A tryptophan on one of the target's helices is the most distinctive residue of the site examined here. The target is a winged helix-turn-helix domain-containing protein from Xanthomonadaceae, possibly just one domain of it, and the binder is a nanobody of 118 residues. All structures and binding effects described here are predicted by computer, not measured in a laboratory.

Target sequence: MPRKHQTEKLLTALRQRPMTAAEIWRELSIARASARVYDLRAAGYDIRSQEITVRNQDGEPCRVARYSLGSAQQSLIPSHPGRGVITQ

Starting nanobody: QVQLQESGGGLVQAGGSLRLSCAGSGRTLSNLEVAWFRQAPGKEREFVSSIRWANGYTVYRDSVKGRFTIARDNAANAVYLQMNSLKPEDTAVYYCAAFDEASQSSYWGQGTQVTVSS

The predicted pose of the binder on its target:
């Protein structure tokens, strides 16, 4: 899967919810989430990282990044004809 | 850091069975989540199944539930995908992959071809 397609796929998913690297790997088949996050940031997207605690495969706590799109760059789906959404 | 080698692919008639193997080398798989993905020609790579090694928790895509079984083998440092009741729609290159929660890194094998003829 080309990097541009992976980056677009990641952006689309982050518009819907935050994701960890494990979720990105499992659900989007993206091998290196941090590289695609870097690409999105370089393209001007406000991708935020929240450190959260998850349990690793051995059951031990570890701190991982949960990536999210900043709320100013999220949008509702503008498919409702009567809505008149103005995006900047 | 870990090398993954798939095997067991081949040509099989619809309704038949095949067992894929994913052997890990360079390190144990025991602290990883190991998964199978597949990619058919002209389609995106898709998740098939995974097993979290430490507790045996398994996940399956809906279309393979009841037909495919993922299992681990500690002695062989390997994961298997038993594929039963195969359909032509299961034709794809199957990739073994692993994810390390501690390092947030993933690893991928080179793939094995599965072809299901009608």
């Amino acid at each position: 899967m080309p990097r541009k397609h992976q980056t677009e796929k990641l952006l689309t998913a982050l518009r819907q919810r935050p994701m960890t690297a494990a979720e990105i790997w499992r659900e989007l088949s993206i091998a290196r989430a941090s590289a695609r996050v870097y690409d999105l940031r370089a393209a001007g997207y406000d991708i935020r990282s929240q450190e959260i605690t998850v349990r690793n495969q051995d059951g031990e706590p570890c701190r991982v990044a949960r990536y999210s799109l900043g709320s100013a760059q999220q949008s509702l789906i503008p498919s409702h004809p009567g809505r008149g959404v103005i995006t900047q | 850091q870990v090398q993954l080698q798939e095997s067991g692919g081949g040509l099989v008639q619809a309704g038949g069975s095949l067992r894929l193997s994913c052997a890990g080398s360079g390190r144990t798989l025991s602290n990883l989540e190991v998964a199978w993905f597949r990619q058919a020609p002209g389609k995106e790579r898709e998740f098939v199944s995974s097993i979290r090694w430490a507790n045996g928790y398994t996940v399956y895509r809906d279309s393979v539930k009841g037909r495919f079984t993922i299992a681990r083998d500690n002695a062989a440092n390997a994961v298997y995908l038993q594929m039963n009741s195969l359909k032509p729609e299961d034709t794809a290159v199957y990739y073994c992959a692993a994810f390390d929660e501690a390092s947030q890194s993933s690893y991928w094998g080179q793939g094995t071809q599965v072809t299901v003829s009608s």

Residues are numbered sequentially along each chain, not by an antibody scheme. The tryptophan is the target's W25. Every mutation is in the nanobody, and each design is built on and compared with the best so far, called the reference. The first reference is the starting nanobody, which has no reliably predicted pose on the target.

What happens with N55→S in CDR2 and S105→D in CDR3?

Result: The design ranks higher and becomes the reference. A pose emerges in which S55 grazes the target's Q57 and D105 has no consistent partner. These contacts explain little, and neither mutation can be credited alone.

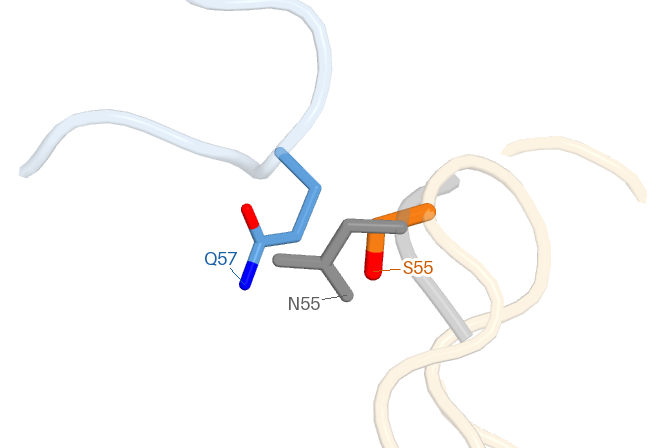
N55→S near the target's Q57, with the old side chain gray, the new one orange and target residues blue. Here and below, any dashes link polar atoms that lie close in one sampled model; the text counts only contacts that most of the models share.

How does the pair A35→W in CDR1 and A97→V in CDR3 fare?

Result: It comes out far behind in the prediction. Both alanines rest against the target's W25 in the reference, and with the larger side chains no dependable pose is found. Crowding around the tryptophan is a likely cause, though either mutation could be responsible.

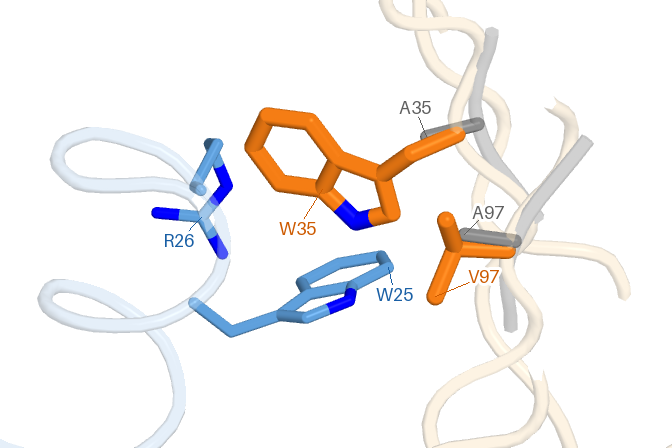
A35→W and A97→V laid onto the reference pose, by the target's W25 and R26.

What does A97→R do by itself?

Result: This design ranks far lower and has no convincing pose. Arginine replaces a methyl group touching the target's W25 with a long, charged chain, which probably finds no room there.

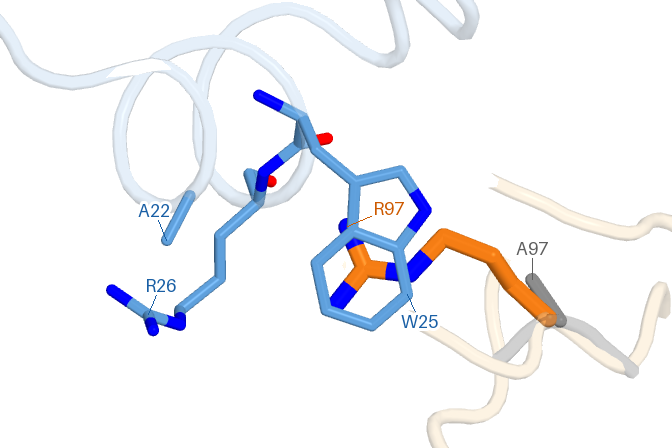
A97→R laid onto the reference pose, by the target's A22, W25 and R26.

Where does E101→Y, in CDR3, place the design?

Result: Far ahead in the prediction, making it the new reference. The glutamate lay against the target's V54 and C62. Tyrosine lies against A22, V54, N56 and Q57 and hydrogen-bonds to R26, so its broad ring and polar tip seem to suit this mixed surface. New hydrogen bonds also link the backbone of the nanobody's N31 to the target's Q57, and the backbone of its S106 to that of the target's A31.

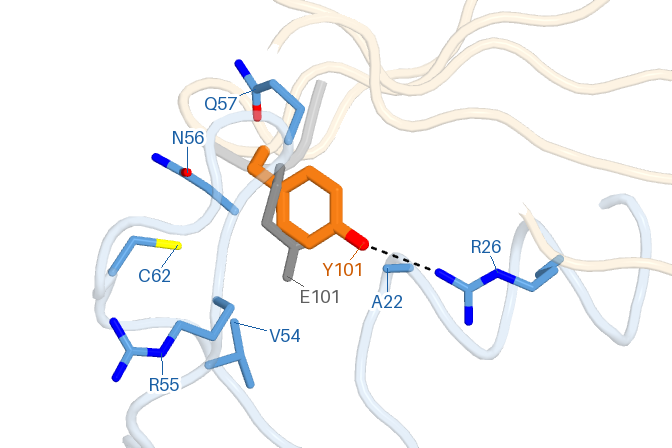
E101→Y among the target's A22, R26, V54, N56, Q57 and C62.

What follows from Y101→E together with S106→E, both in CDR3?

Result: The design ranks far lower, and its pose becomes uncertain. It gives up the tyrosine's contacts and replaces a serine that nestles against the target's W25 and A31, hydrogen-bonding to the A31 backbone. An earlier reference held a pose with E101 and differs only at 106, which points to E106 as the reason the pose is lost.

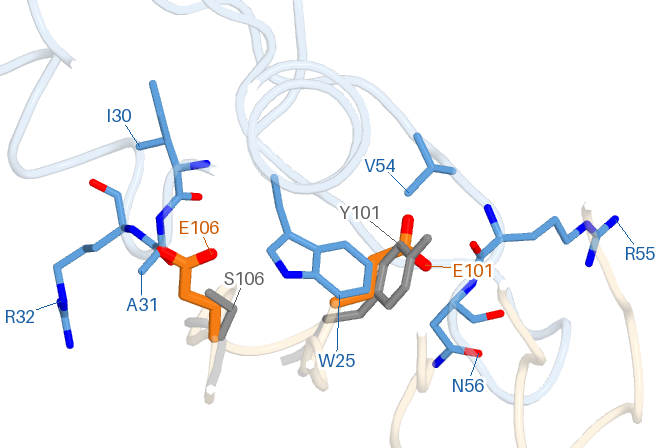
Y101→E and S106→E laid onto the reference pose, near the target's W25, A31, V54 and N56.

How do N31→L in CDR1 and S106→F compare with the reference?

Result: They fall far behind in the prediction, with no reliable pose. The backbone of N31 bonds to the target's Q57, which leucine could in principle also do. Phenylalanine puts a large ring where serine fits against the target's W25 and A31. That makes it the likelier cause, but this design cannot separate the two.

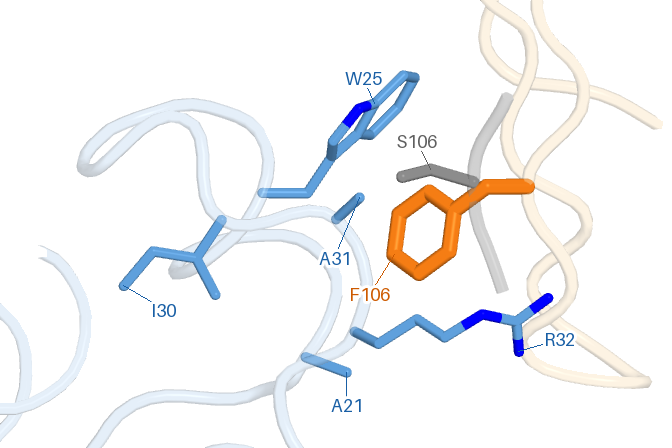
S106→F by the target's W25, A31 and R32.

What about N31→Q alone?

Result: The design ranks higher and takes over as the reference. Glutamine, a slightly longer amide, keeps the backbone hydrogen bond to the target's Q57, while the nanobody's Y101 stops touching Q57. The contacts do not account for the gain.

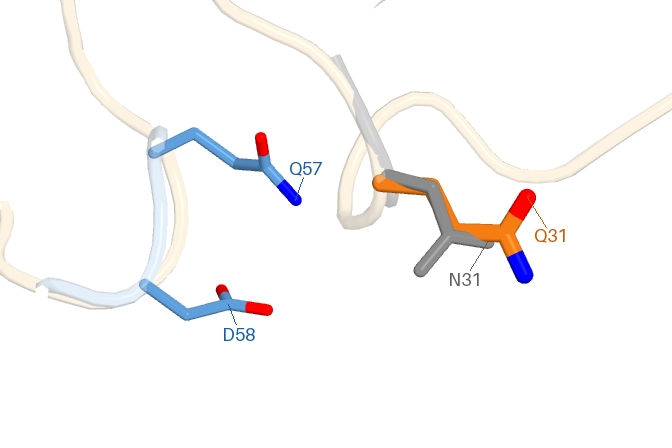
N31→Q beside the target's Q57 and D58.

What is the effect of Q104→D with S106→E, both in CDR3?

Result: The pair comes out far behind in the prediction and yields no settled pose. Q104 lies on the target's nonpolar A21 and V64, which may be poor neighbours for a short, charged aspartate. However, E106 again replaces the serine bonded to the target's A31, so D104 cannot be judged separately.

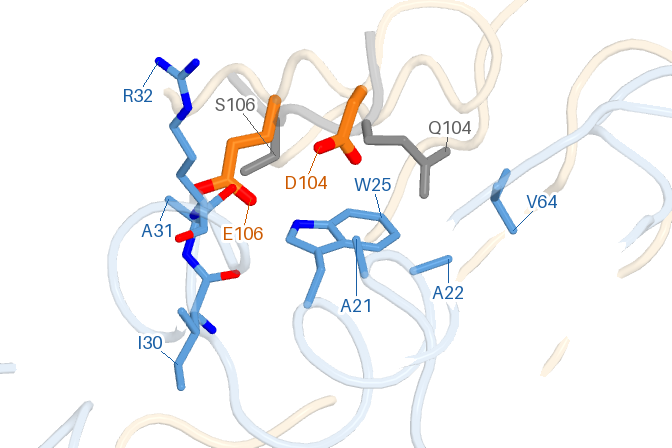
Q104→D and S106→E laid onto the reference pose, near the target's A21, W25, A31 and V64.

How does L32→I in CDR1 rank?

Result: About level with the reference, which stays. Leucine only brushes the target's Q57, and isoleucine makes no lasting contact. Hydrogen bonds from Q31 to the target's Q57 and from Y101 to its R26 disappear. Meanwhile Q104 gains one to the target's A65 backbone, and the nanobody's R52 is no longer near the like-charged R26. These shifts may cancel.

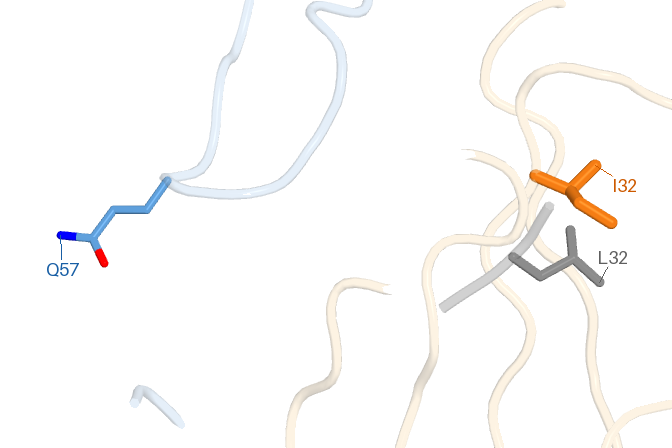
L32→I near the target's Q57.

What does S106→I do on its own?

Result: It ranks far lower, without a trustworthy pose. Isoleucine is branched and has no hydroxyl, so it probably fits badly where serine sits between the target's W25 and the backbone of A31.

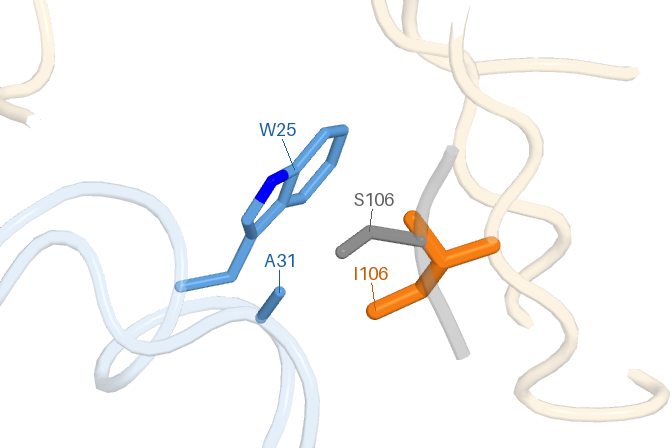
S106→I by the target's W25 and A31.

How does the design respond to A35→K and Y101→K?

Result: It drops far behind in the prediction, and no clear pose remains. One lysine replaces the alanine against the target's W25. The other replaces the ring covering the target's A22, V54, N56 and C62 and brings positive charge toward R26. Either could explain the loss.

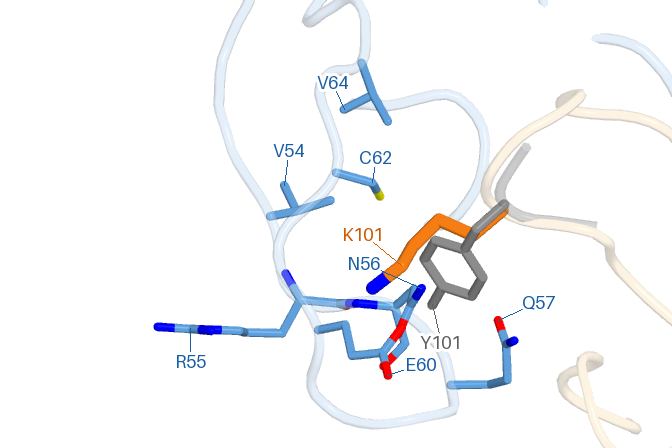
Y101→K laid onto the reference pose, near the target's V54, N56, Q57 and C62.

Where does S106→Y rank?

Result: Far lower, again with no dependable pose. Tyrosine has a hydroxyl, as serine does, but carries it beyond a bulky ring. The space by the target's W25 and A31 seems to demand small size, and a hydroxyl alone is not enough.

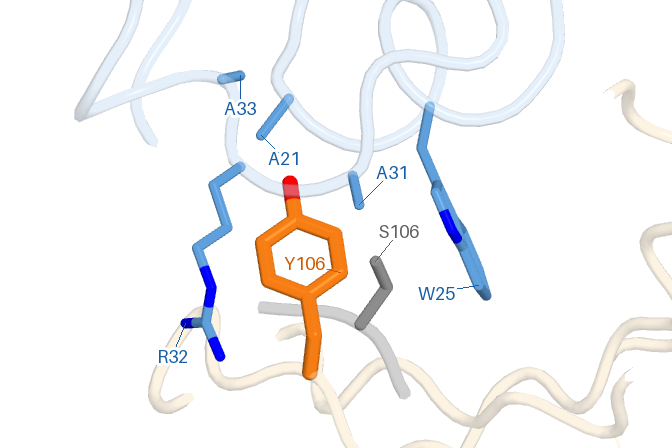
S106→Y among the target's A21, W25, A31 and R32.

What comes of A54→G in CDR2?

Result: This design comes out ahead in the prediction and is the new reference. Alanine rested on the target's D58. Now the backbones of both G54 and S55 hydrogen-bond to the backbone of the target's Q57, and S55 takes up the contact with D58. Removing the methyl group probably lets the loop bend or approach closely enough to pair.

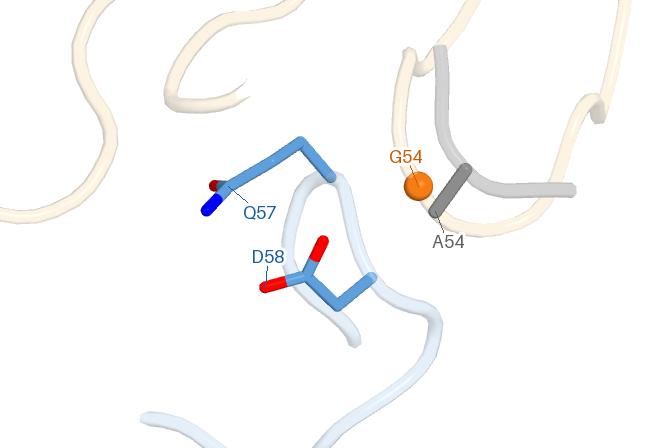
A54→G beside the target's Q57 and D58.

How does F99→I in CDR3 perform?

Result: It ranks far lower. Phenylalanine spans the target's A21, A22 and W25, whereas isoleucine misses A21. Nearby, Q104 leaves the target's V64, and S106 loses both its contact with W25 and its backbone pairing with A31. The flat ring appears to support the rest of CDR3 in a way this smaller hydrophobic residue cannot.

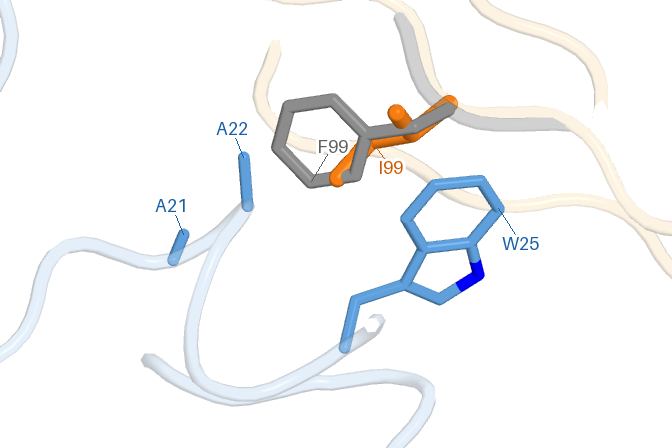
F99→I against the target's A21, A22 and W25.

What does S30→N in CDR1 do to the ranking?

Result: It leaves it essentially unchanged, and the reference stays. Serine and asparagine both merely skim the target's Q57 and D58, as expected of a position at the rim of the interface.

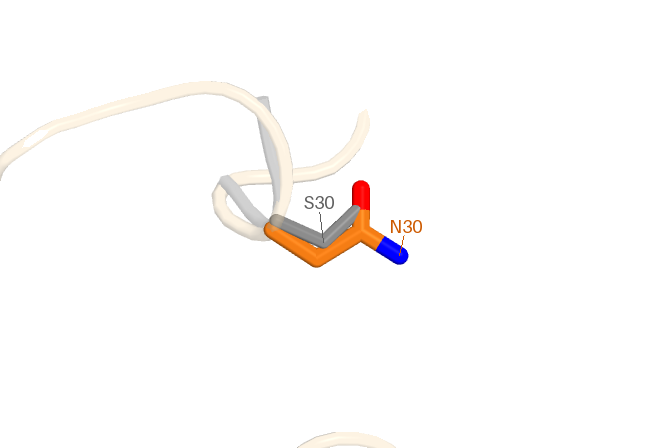
S30→N, with no target residue close enough to be drawn.

What happens with G54→S?

Result: The design ranks lower. Like the earlier alanine, serine rests on the target's D58. Positions 54 and 55 both lose their backbone bonds to the target's Q57, and S55 loses its contact with D58. Even a small side chain at 54 seems to prevent the pairing.

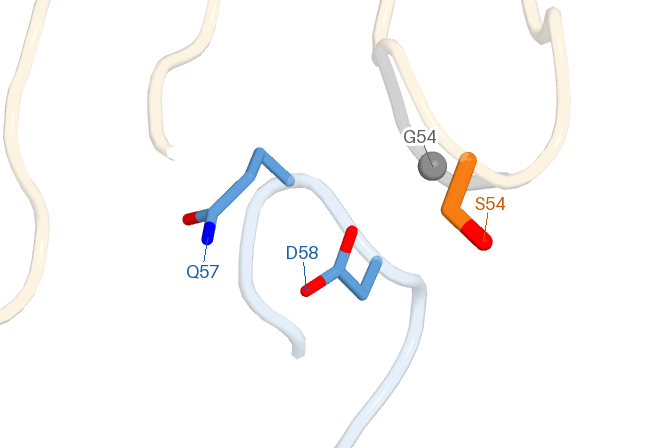
G54→S beside the target's Q57 and D58.

How does S106→Q fare?

Result: It comes out far behind in the prediction. A pose survives, with glutamine hydrogen-bonding to the target's W25 and to the backbone of I30 and A31. But the backbone-to-backbone bond with A31 is gone. So are the salt bridge from D105 to the target's R32 and the contacts of Q104 with V64 and of framework W108 with S29. The longer side chain apparently makes its bonds at the cost of displacing its neighbours.

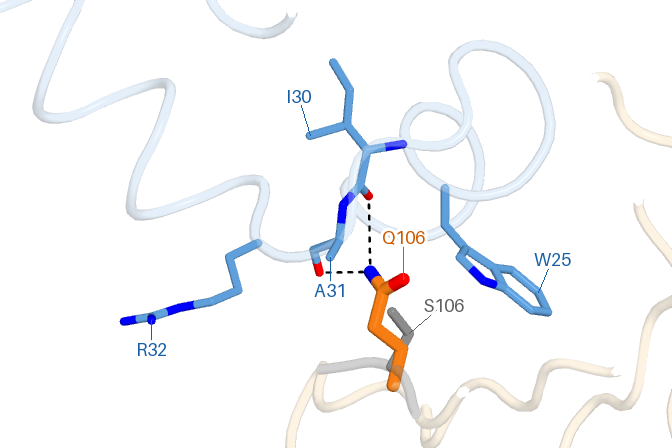
S106→Q among the target's W25, I30, A31 and R32.

What is the outcome of Y101→R?

Result: The design ranks far lower and lacks a reliable pose. Arginine cannot reproduce the ring's fit on the target's A22, V54 and N56, and it may repel R26, to which tyrosine hydrogen-bonds. Since glutamate also ranks far below tyrosine, the missing ring probably matters beyond the sign of the charge.

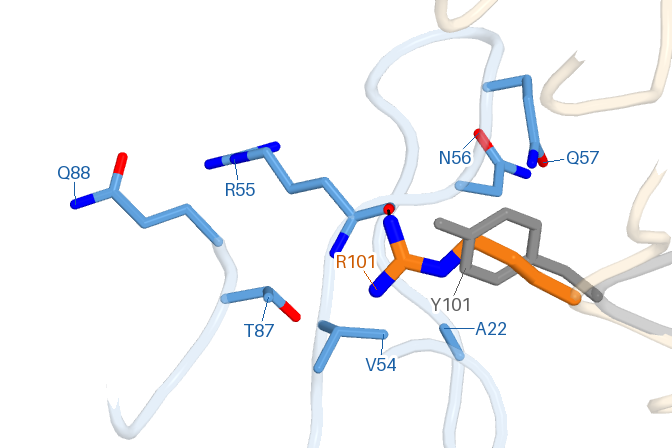
Y101→R near the target's A22, V54, N56 and Q57.

Where does S55→H in CDR2 land?

Result: Roughly even in the prediction, so the reference is kept. Histidine preserves the backbone bond to the target's Q57 and the contact with D58, and also touches G59. The backbone seems to do the main work here, leaving some freedom in the side chain.

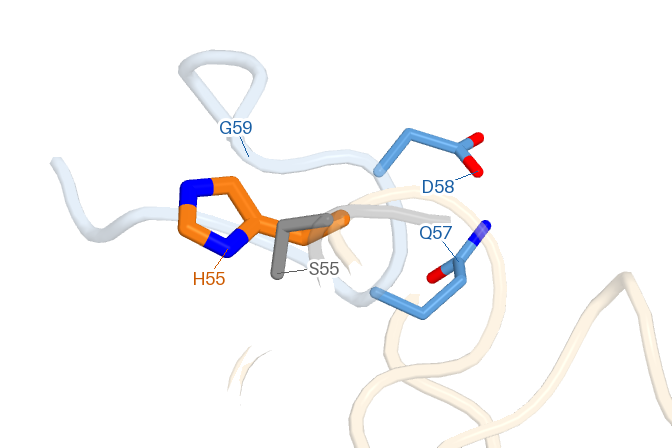
S55→H beside the target's Q57, D58 and G59.

The best design overall carries N31→Q, A54→G, N55→S, E101→Y and S105→D. It ranks far higher than the start and has a confidently predicted interface.

Final nanobody: QVQLQESGGGLVQAGGSLRLSCAGSGRTLSQLEVAWFRQAPGKEREFVSSIRWGSGYTVYRDSVKGRFTIARDNAANAVYLQMNSLKPEDTAVYYCAAFDYASQDSYWGQGTQVTVSS

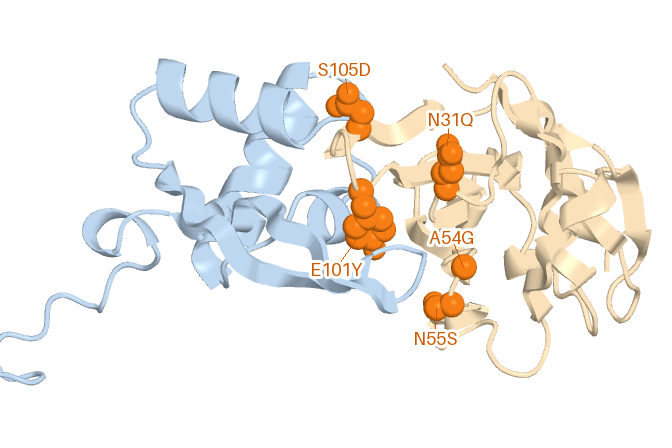
The whole final complex, with the target pale blue, the nanobody pale orange and side chains that differ from the start as orange spheres.

The predictions favor a close fit around the target's W25, with small residues at nanobody positions 35, 97 and 106 and an aromatic ring at 99. Serine at 106 also allows backbone pairing with the target's A31. Tyrosine at 101 covers the target's A22, V54 and N56 and bonds to R26, while glycine at 54 lets CDR2 pair with the Q57 backbone. Glutamine is preferred to asparagine at 31, for unclear reasons.

In the modelled complex, the nanobody's acidic E33, E44 and D105 form salt bridges with the target's R26, K9 and R32, respectively. Framework aromatics F37, F47 and W108 line the region of the target's W25, R26 and S29. None of these contributions is tested in isolation.

Nanobody positions 30, 32 and 55 tolerate the single mutations tried. The predictions argue against larger side chains at 35, 97 or 106, giving up the ring at 99, a charged residue at 101, and even a small side chain at 54.